A small helical binder faces a mixed chemical problem on the PemK-like, MazF-like toxin of a type II toxin-antitoxin system from an unclassified Sarcina. The site sets acidic and basic side chains beside leucines and a tyrosine, so a partner must cover nonpolar surface without stranding charges. Every structure and effect described here was computed, and none was confirmed by experiment.

Target sequence: MLTIEQGDIIKIDRGKVPFLVVSSDYFNTSGMLVVCPIVPSADEDALHVRIRGQRTEGVVLCEDIVSFSARKRGCTSIDRIQTGELLEIIYRIQSIFDFFPHAK

Starting binder sequence: HISRKELNKELKLPIIKRALKDMKKKLSPKDFKEFYKEIEKIKEKIKSNDSSYQKDLSEVIRKFGEKIQ

Predicted structure:
Amino acid sequence: MLTIEQGDIIKIDRGKVPFLVVSSDYFNTSGMLVVCPIVPSADEDALHVRIRGQRTEGVVLCEDIVSFSARKRGCTSIDRIQTGELLEIIYRIQSIFDFFPHAK
Amino acid sequence: HISRKELNKELKLPIIKRALKDMKKKLSPKDFKEFYKEIEKIKEKIKSNDSSYQKDLSEVIRKFGEKIQ
């Protein structure tokens, strides 16, 4: 049984849209995954990131953050993105959560 | 209510801040110095409202992301 890793592109059982695993490998050991969908096209946006995997091409919707139990729902790793793509996506996801009480 | 366009405008500096913080930890000092120079060029494009900064930012992060460790 293959371990699902951060940066893997997965197919979730009965799902038609591939997902990018954005949660850390440590978090994933809990049996939960946090993912973002990959769609064929999307409007230009700071949170829409085009990727080119070896076999998978599309746009990651960084704002469409979903968690699920990998123990309850099967999934399969089908591709992996490049490290530079993953880092960019993580930085953009992180920017959603910046906390600035009384900022500006 | 913030429109999507307004949100995109407000996210660019936090994205850059996250990238700088992480790349400082992960790149060699030499590579970080070059990364920093590229980021400063992108900041100038942002100040001049040059939307091509988005493509430049993606390219810079991806280029230097291949140099970490």

The 69-residue minibinder met the target through its first and third helices. Each variant was built on the best design so far and compared with it. All edits were in the binder.

The first variant combined Ile15Val and Gln54Ser. Ile15, in the first helix, rested on target Arg92, while Gln54, in the third, grazed target Glu44 and Arg92. Per the model, the pair probably lowered affinity, and it was dropped. Valine still reached Arg92 but serine made no lasting contact, so the shorter side chains may have covered less surface.

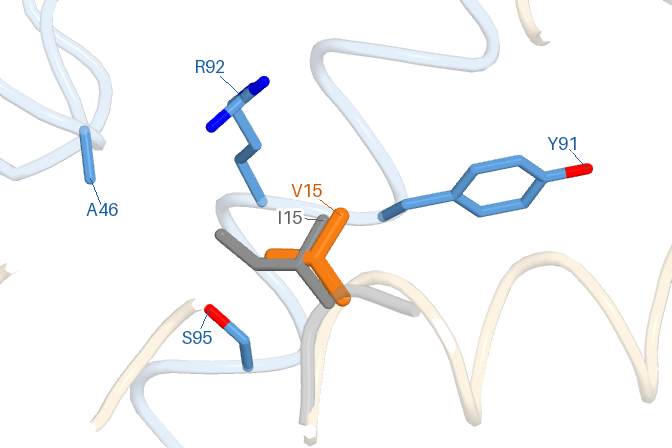
Ile15Val beside target Tyr91 and Arg92, with the old side chain gray, the new one orange and target residues blue. The close-ups each come from a single predicted structure, whose polar contacts are dashed; the text follows the consensus of the predictions, so the two can differ.

Next came Pro14Asn, Glu59Lys and Glu66Asn. Pro14 lay against target Ser95, Glu59 had no regular partner, and Glu66 hydrogen-bonded to the backbone of target Gly84. The change seemed to hurt predicted binding, so the starting design stayed. Asn14 added a hydrogen bond to target Asp98, but Lys59 and Asn66 held nothing steadily. Losing the Gly84 bond may have outweighed the gain.

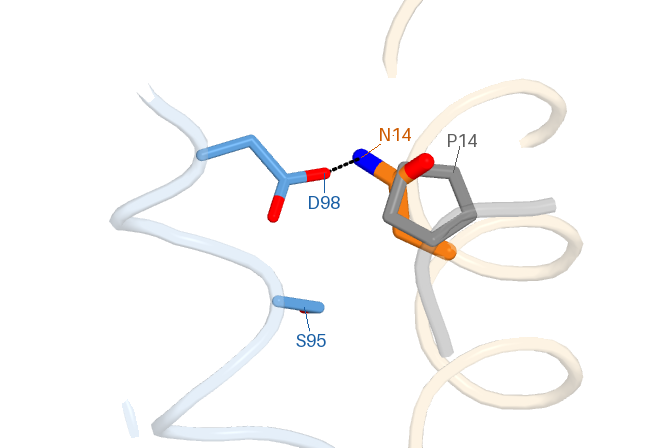
Pro14Asn with target Ser95 and Asp98.

Arg18His was then paired with Gln54Ser. Arg18, in the first helix, lay on target Tyr91 and Gln94 and formed a salt bridge with Asp98; Gln54 only skimmed the target. The pair strengthened predicted binding and became the best design so far. His18 fitted against target Tyr91, Gln94, Ser95 and Asp98, hydrogen-bonding to the aspartate, while Ser54 brushed Arg92. A compact ring plausibly suited this patch better than a flexible chain, although neither edit was tested alone.

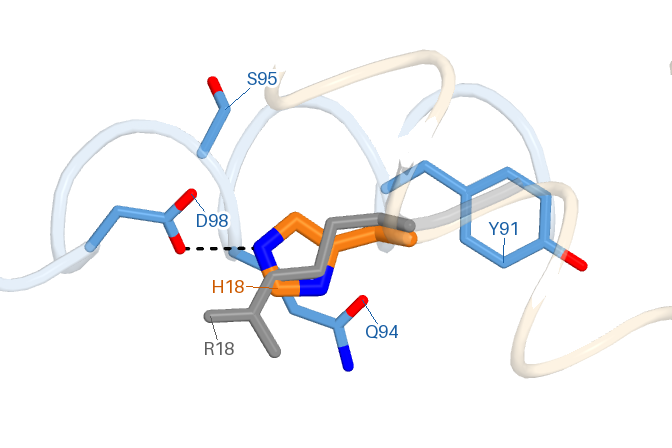
Arg18His among target Tyr91, Gln94, Ser95 and Asp98.

Ile15Glu, Asp22Thr and Ile68Val followed. Ile15 touched target Arg92, Asp22 hydrogen-bonded to target Tyr91, and Ile68, in the binder's tail, met target Leu87. This variant's predicted grip was far looser, and it was discarded. No reliable bound arrangement emerged, leaving only inference: glutamate brought charge to a packing position, and threonine may have missed the tyrosine hydroxyl.

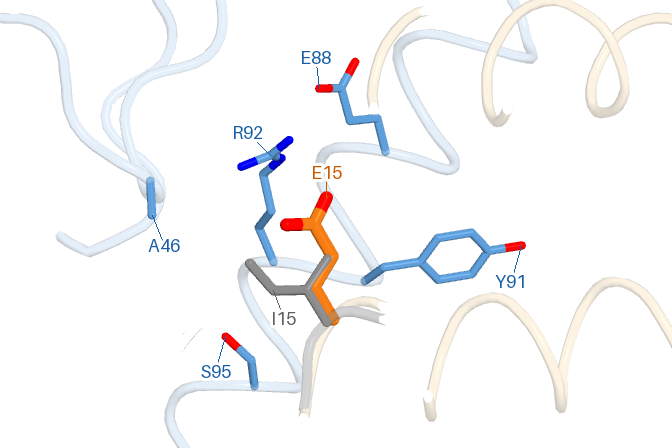
Ile15Glu near target Glu88, Tyr91 and Arg92, overlaid on the earlier design's pose.

Another variant carried Leu11Ser, His18Thr, Lys26Phe and Arg62Asn. Leu11 covered target Leu47 and Ser95, His18 bonded to target Asp98, and Lys26 grazed target Leu87. Arg62, in the third helix, bridged target Glu85 and Glu88 and bonded to the Arg50 backbone. The set deserved a look because it greatly impaired predicted binding. It could not be placed confidently and was rejected, perhaps because nonpolar packing and salt bridges were removed together.

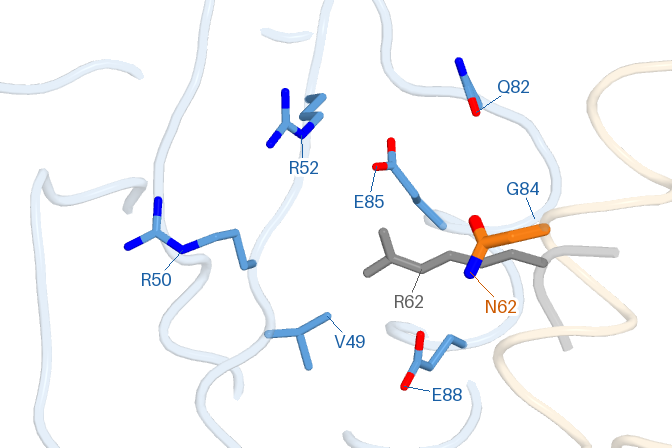
Arg62Asn near target Arg50, Glu85 and Glu88.

Ile15Val was next joined by Gly65Phe. Ile15 leaned on target Arg92, and Gly65 lay just within reach of target Thr83, Gly84 and Leu87. According to the model, affinity probably fell steeply, and the pair was abandoned. The bound geometry was uncertain, but a phenyl ring may not have fitted where glycine approached the target.

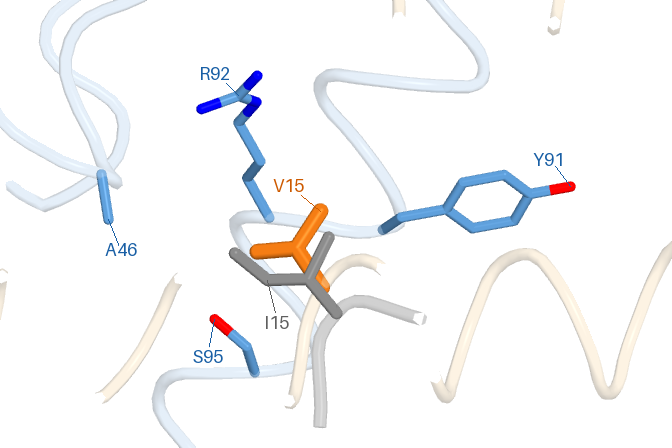
Ile15Val with target Ala46, Tyr91, Arg92 and Ser95.

Arg4Lys, Ile15Val, His18Arg and Arg62Gln came together. Arg4 paired with target Asp45 and Glu63, Ile15 with target Arg92, His18 with target Asp98, and Arg62 with target Glu85 and Glu88. The change appeared to hurt predicted binding badly and was not kept. Lys4 retained only Asp45, Val15 touched Tyr91 and Arg92, and Arg18 bridged Asp98 but packed less widely than histidine. Neutral Gln62 hydrogen-bonded to Glu88 without forming salt bridges, a likely part of the cost.

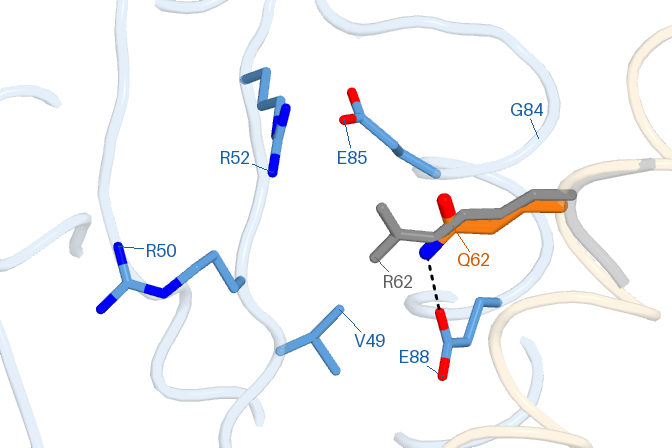
Arg62Gln beside target Gly84, Glu85 and Glu88.

Asp22Ile and Arg62Asn replaced the partners of target Tyr91 and of target Glu85 and Glu88, respectively. They sharply weakened predicted binding and were dropped. No dependable complex was modelled. Isoleucine could not hydrogen-bond and asparagine lacked arginine's charge and reach, so both helices may have lost an anchor.

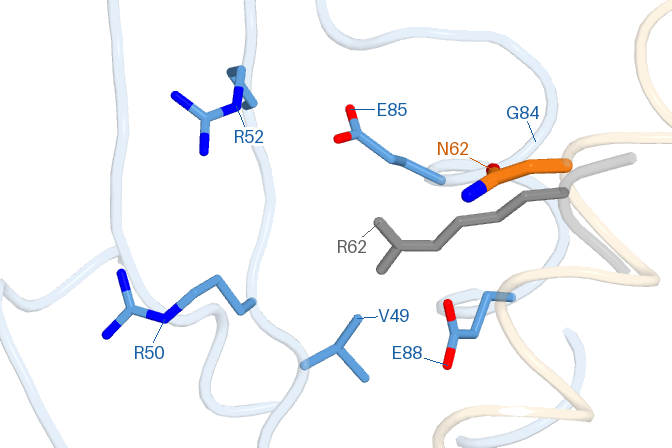
Arg62Asn facing target Arg50, Glu85 and Glu88.

Arg4His, Asn8Ile, Leu11Phe and Asp22Ser all fell in the first helix. Arg4 and Asn8 engaged target Asp45, with Asn8 also bonding to the Ala46 backbone; Leu11 covered target Leu47, and Asp22 held target Tyr91. The predicted grip was much looser, so none was retained. Placement was unreliable, possibly because polar bonds to the target's loop disappeared while phenylalanine crowded it.

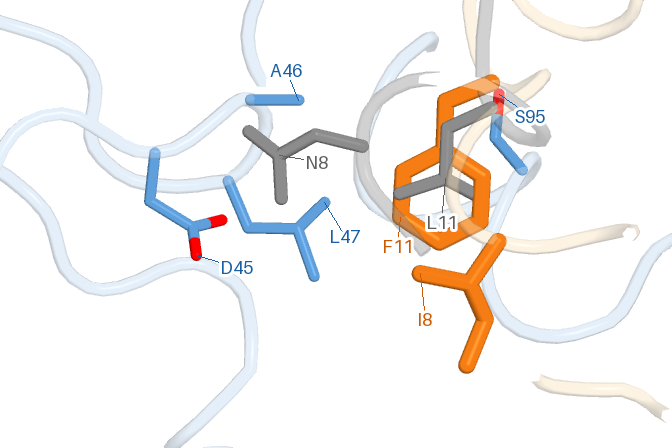
Leu11Phe and Asn8Ile near target Asp45, Ala46 and Leu47.

Glu10Arg, Pro14Lys, Leu57Met and Ile61Val were tried next. Glu10 had no steady partner, Pro14 touched target Ser95, Leu57 brushed target Arg92, and Ile61 sat on target Leu87, Glu88 and Tyr91. The set merited attention because it impaired predicted binding, and it was set aside. Lys14 gained a salt bridge to target Asp98, and the other edited positions kept their contact patterns. Binder Arg4, however, lost its bridge to target Glu63, which may have offset the gain.

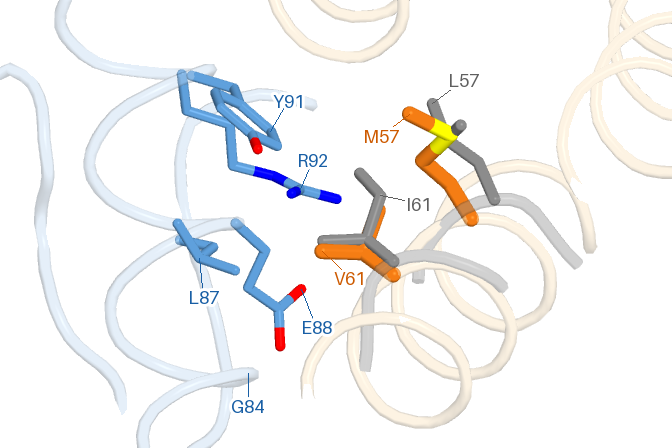
Ile61Val and Leu57Met near target Leu87, Glu88, Tyr91 and Arg92.

Pro14Asn and Glu66Asn returned, now with Met23Tyr. Pro14 rested on target Ser95, Met23 barely reached target Leu87 and Tyr91, and Glu66 now only grazed target Gln82. Per the model, the trio probably boosted affinity, and it was carried forward. Asn14 hydrogen-bonded to Asp98 and the Ser95 backbone, Tyr23 settled on Leu87 and Tyr91, and Asn66 bonded to the Gly84 backbone. The larger ring plausibly covered exposed nonpolar surface. Both asparagines had earlier failed in other company, but the background had changed too, so tyrosine could not take sole credit.

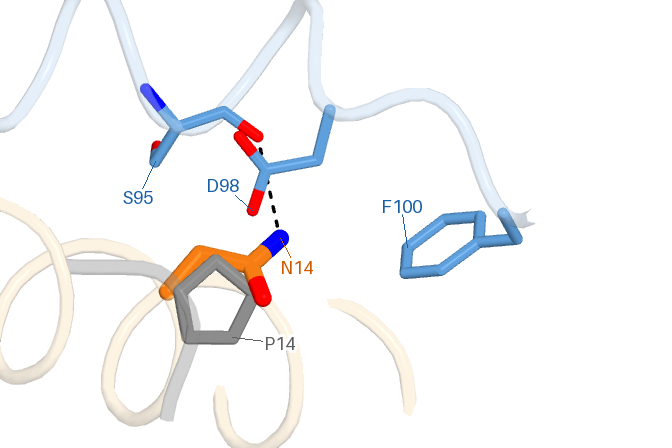
Pro14Asn near target Ser95, Asp98 and Phe100.

Arg4Lys, Ile15Val, Lys47Glu and Lys67Leu followed. Arg4 bridged target Asp45, Ile15 touched target Tyr91 and Arg92, and neither lysine had a lasting partner. The change seemed to help predicted binding, and all four edits were kept. Lys4 and Val15 preserved the same contacts, while Glu47, in the second helix, and Leu67 made no steady ones. The contacts did not explain the improvement.

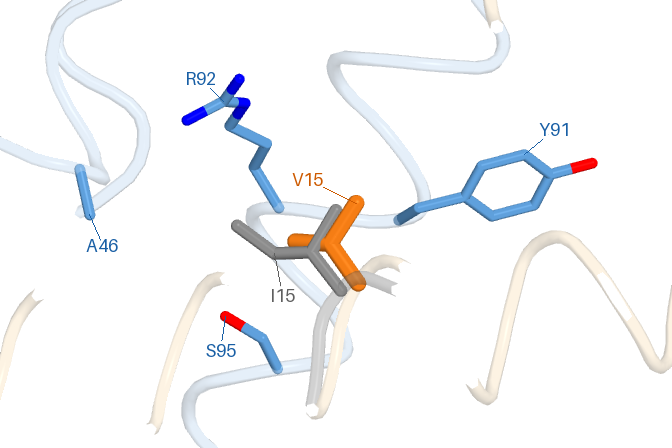
Ile15Val against target Tyr91 and Arg92.

Then came Ala19Met, Gly65Ser and Ile68Gln. Ala19 sat on target Tyr91, while Gly65 and Ile68 skimmed target Thr83 and Leu87. These edits greatly weakened predicted binding and were rejected. Met19 still met Tyr91, Ser65 grazed Leu87, and Gln68 lost contact. The binder shifted, separating its Lys4 from target Asp45 and its Tyr23 from target Leu87, which suggested that added bulk at 19 or 65 had displaced it.

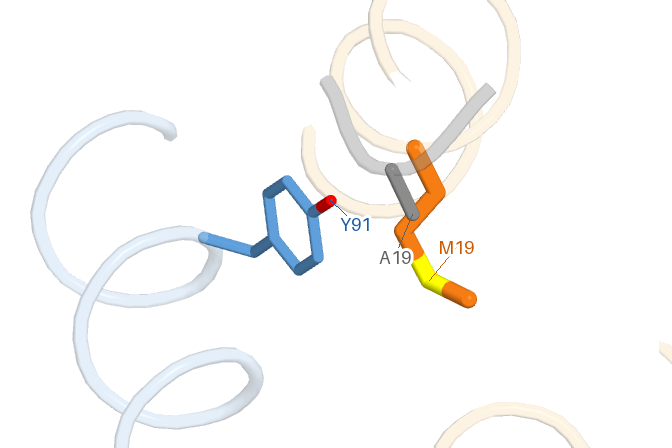
Ala19Met beside target Tyr91.

Tyr23Lys, Ile61Asn and Arg62Tyr were combined. Tyr23 and Ile61 both packed against target Tyr91, and Arg62 held target Glu85 and Glu88. The modelled grip was far looser, and the variant was discarded. Its position remained uncertain; polar replacements presumably spoiled the packing around Tyr91 while the glutamates lost their countercharge.

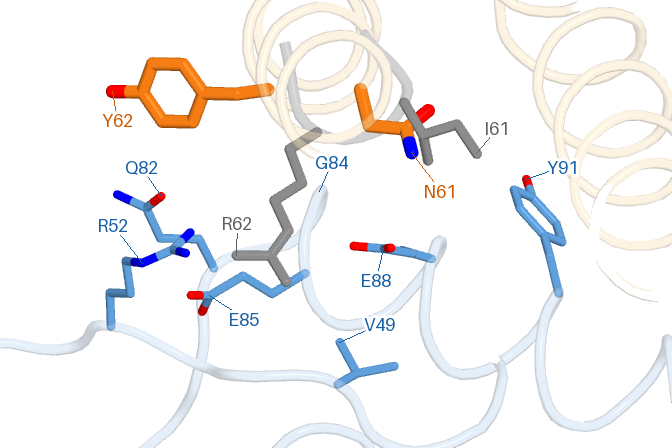
Arg62Tyr and Ile61Asn near target Glu85, Glu88 and Tyr91, overlaid on the earlier design's pose.

Asn8Tyr, Ser58Asn and Arg62Gln altered three hydrogen-bonding residues. Asn8 bonded to the target's Ala46 backbone, Ser58 to target Glu88, and Arg62 to the target's Arg50 backbone, alongside its salt bridges. The set was instructive because it severely impaired predicted binding, and it went no further. No trustworthy arrangement appeared. The replacements could still hydrogen-bond, but perhaps not at the required distances.

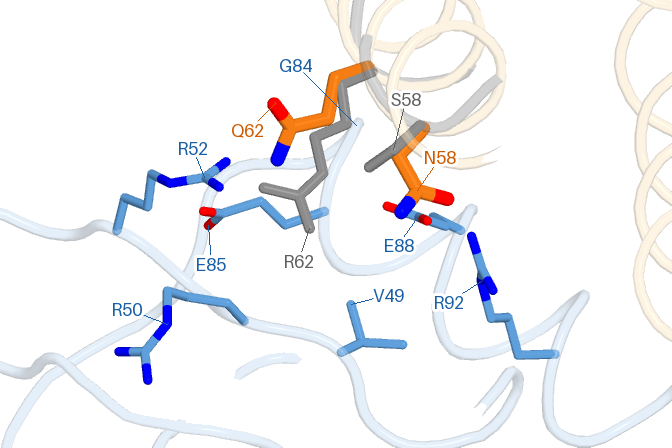
Arg62Gln and Ser58Asn near target Glu85, Glu88 and Arg92, overlaid on the earlier design's pose.

Val15Phe, Arg62Glu and Asn66His changed residues that met target Tyr91 and Arg92, the target's glutamate pair, and its Gly84 backbone, respectively. By the model's account, affinity probably dropped steeply, and the edits were abandoned. The complex was poorly defined, though an acid beside two target glutamates would be expected to repel them.

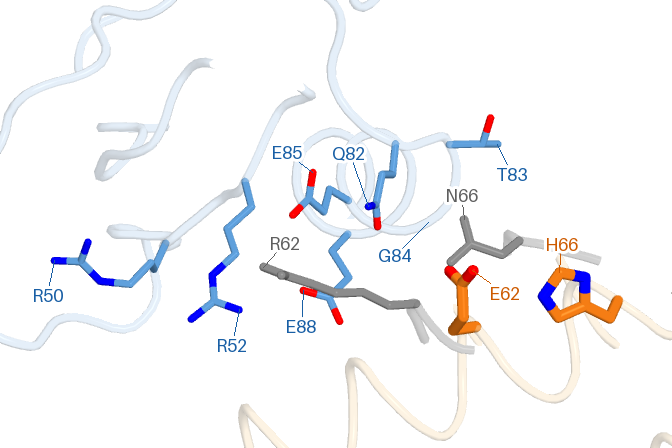
Arg62Glu and Asn66His near target Gly84, Glu85 and Glu88.

His18Tyr, Asp22Lys and Asn66Gly replaced hydrogen-bond partners of target Asp98, Tyr91 and Gly84, in that order. The change seemed to hurt predicted binding greatly and was not adopted. With no credible placement to inspect, disruption of those bonds was only a plausible explanation.

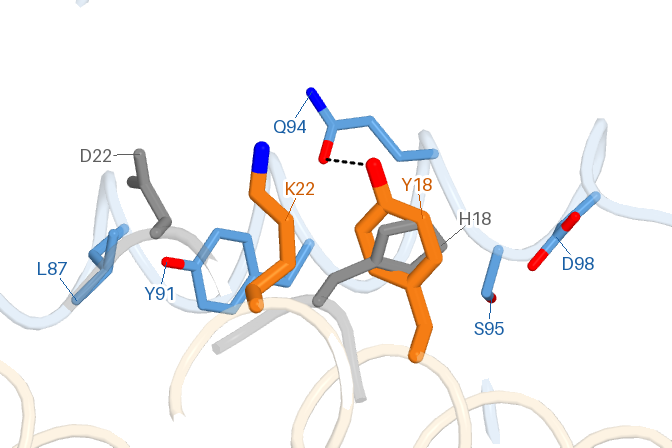
His18Tyr and Asp22Lys near target Tyr91, Gln94 and Asp98.

Lys12Arg, Val15Pro and Ala19Trp came next. Lys12 touched target Ala46, and Val15 and Ala19 lay against target Tyr91. The edits weakened predicted binding by a wide margin and were dropped. The binder found no convincing position. Proline may have distorted the first helix, and tryptophan may have overfilled alanine's space.

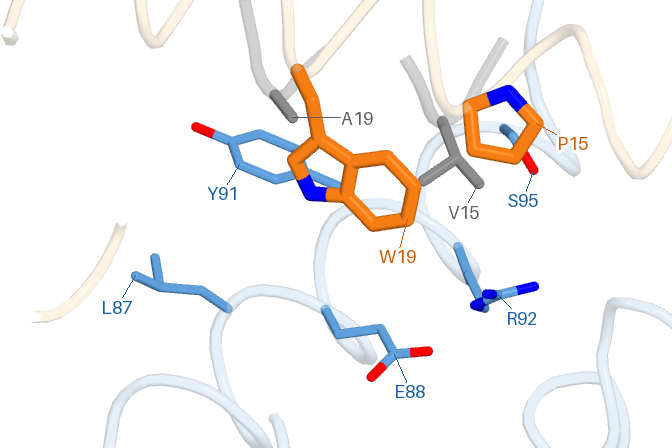
Val15Pro and Ala19Trp around target Tyr91 and Arg92.

Leu11Val, Lys12Phe, His18Phe and Arg62Lys formed another variant. Leu11 and Lys12 touched target Ala46, His18 bonded to target Asp98, and Arg62 bridged target Glu85 and Glu88. The predicted grip was much looser, and the best design so far stood. The bound geometry was unresolved. Phe18 could not form histidine's hydrogen bond, and lysine, though positive, may not have matched arginine's reach to several partners at once.

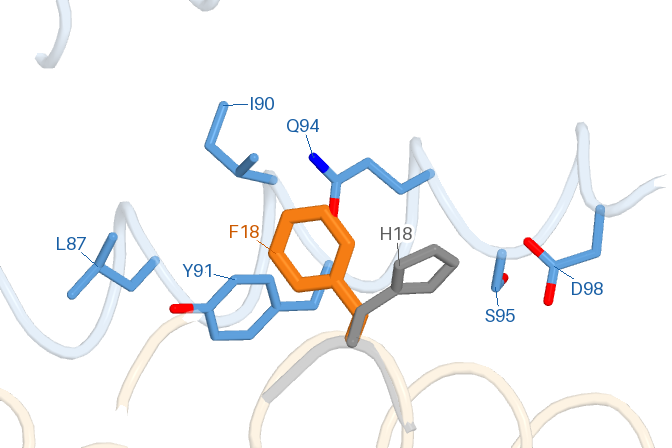
His18Phe near target Tyr91, Gln94 and Asp98, overlaid on the earlier design's pose.

The best design overall carried Arg4Lys, Pro14Asn, Ile15Val, Arg18His, Met23Tyr, Lys47Glu, Gln54Ser, Glu66Asn and Lys67Leu. It was predicted to bind far better than the start, with a confidently modelled interface.

Final binder sequence: HISKKELNKELKLNVIKHALKDYKKKLSPKDFKEFYKEIEKIKEKIESNDSSYSKDLSEVIRKFGNLIQ

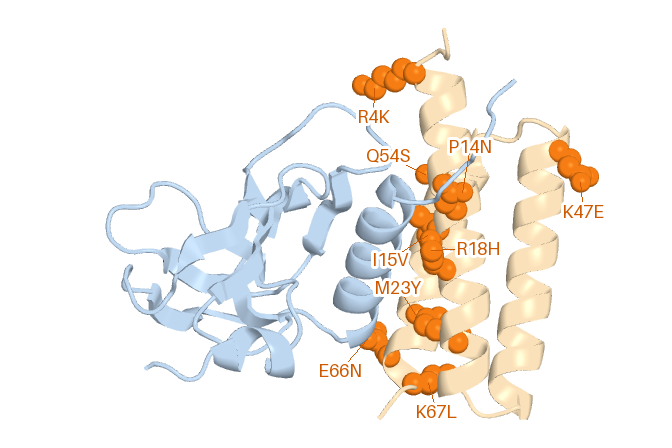
The final complex, with the target pale blue, the binder pale orange and side chains that differ from the start as orange spheres.

Because edits came in groups, the lessons for individual positions are inferences. The predictions favored surrounding target Tyr91 with modest nonpolar side chains at binder positions 15, 19 and 61, an aspartate at 22 to hydrogen-bond with it, and a tyrosine at 23 that also covered target Leu87. Around target Ser95 and Asp98, they favored binder Asn14 and His18, with Lys17 supplying a salt bridge. At the target's Asp45 to Leu47 loop, they favored a positive residue at binder position 4, asparagine at 8 and leucine at 11.

On the third helix, the predictions favored Arg62 against target Glu85 and Glu88, supported by Ser58 bonding to Glu88 and Asn66 to the Gly84 backbone. Every variant that replaced binder Arg62 or Asp22 fared far worse, as did those that enlarged Ala19 or Gly65. The predictions also argued against charge, proline or an aromatic ring at binder position 15, and against trading nonpolar packing at 11 or 61 for polar side chains.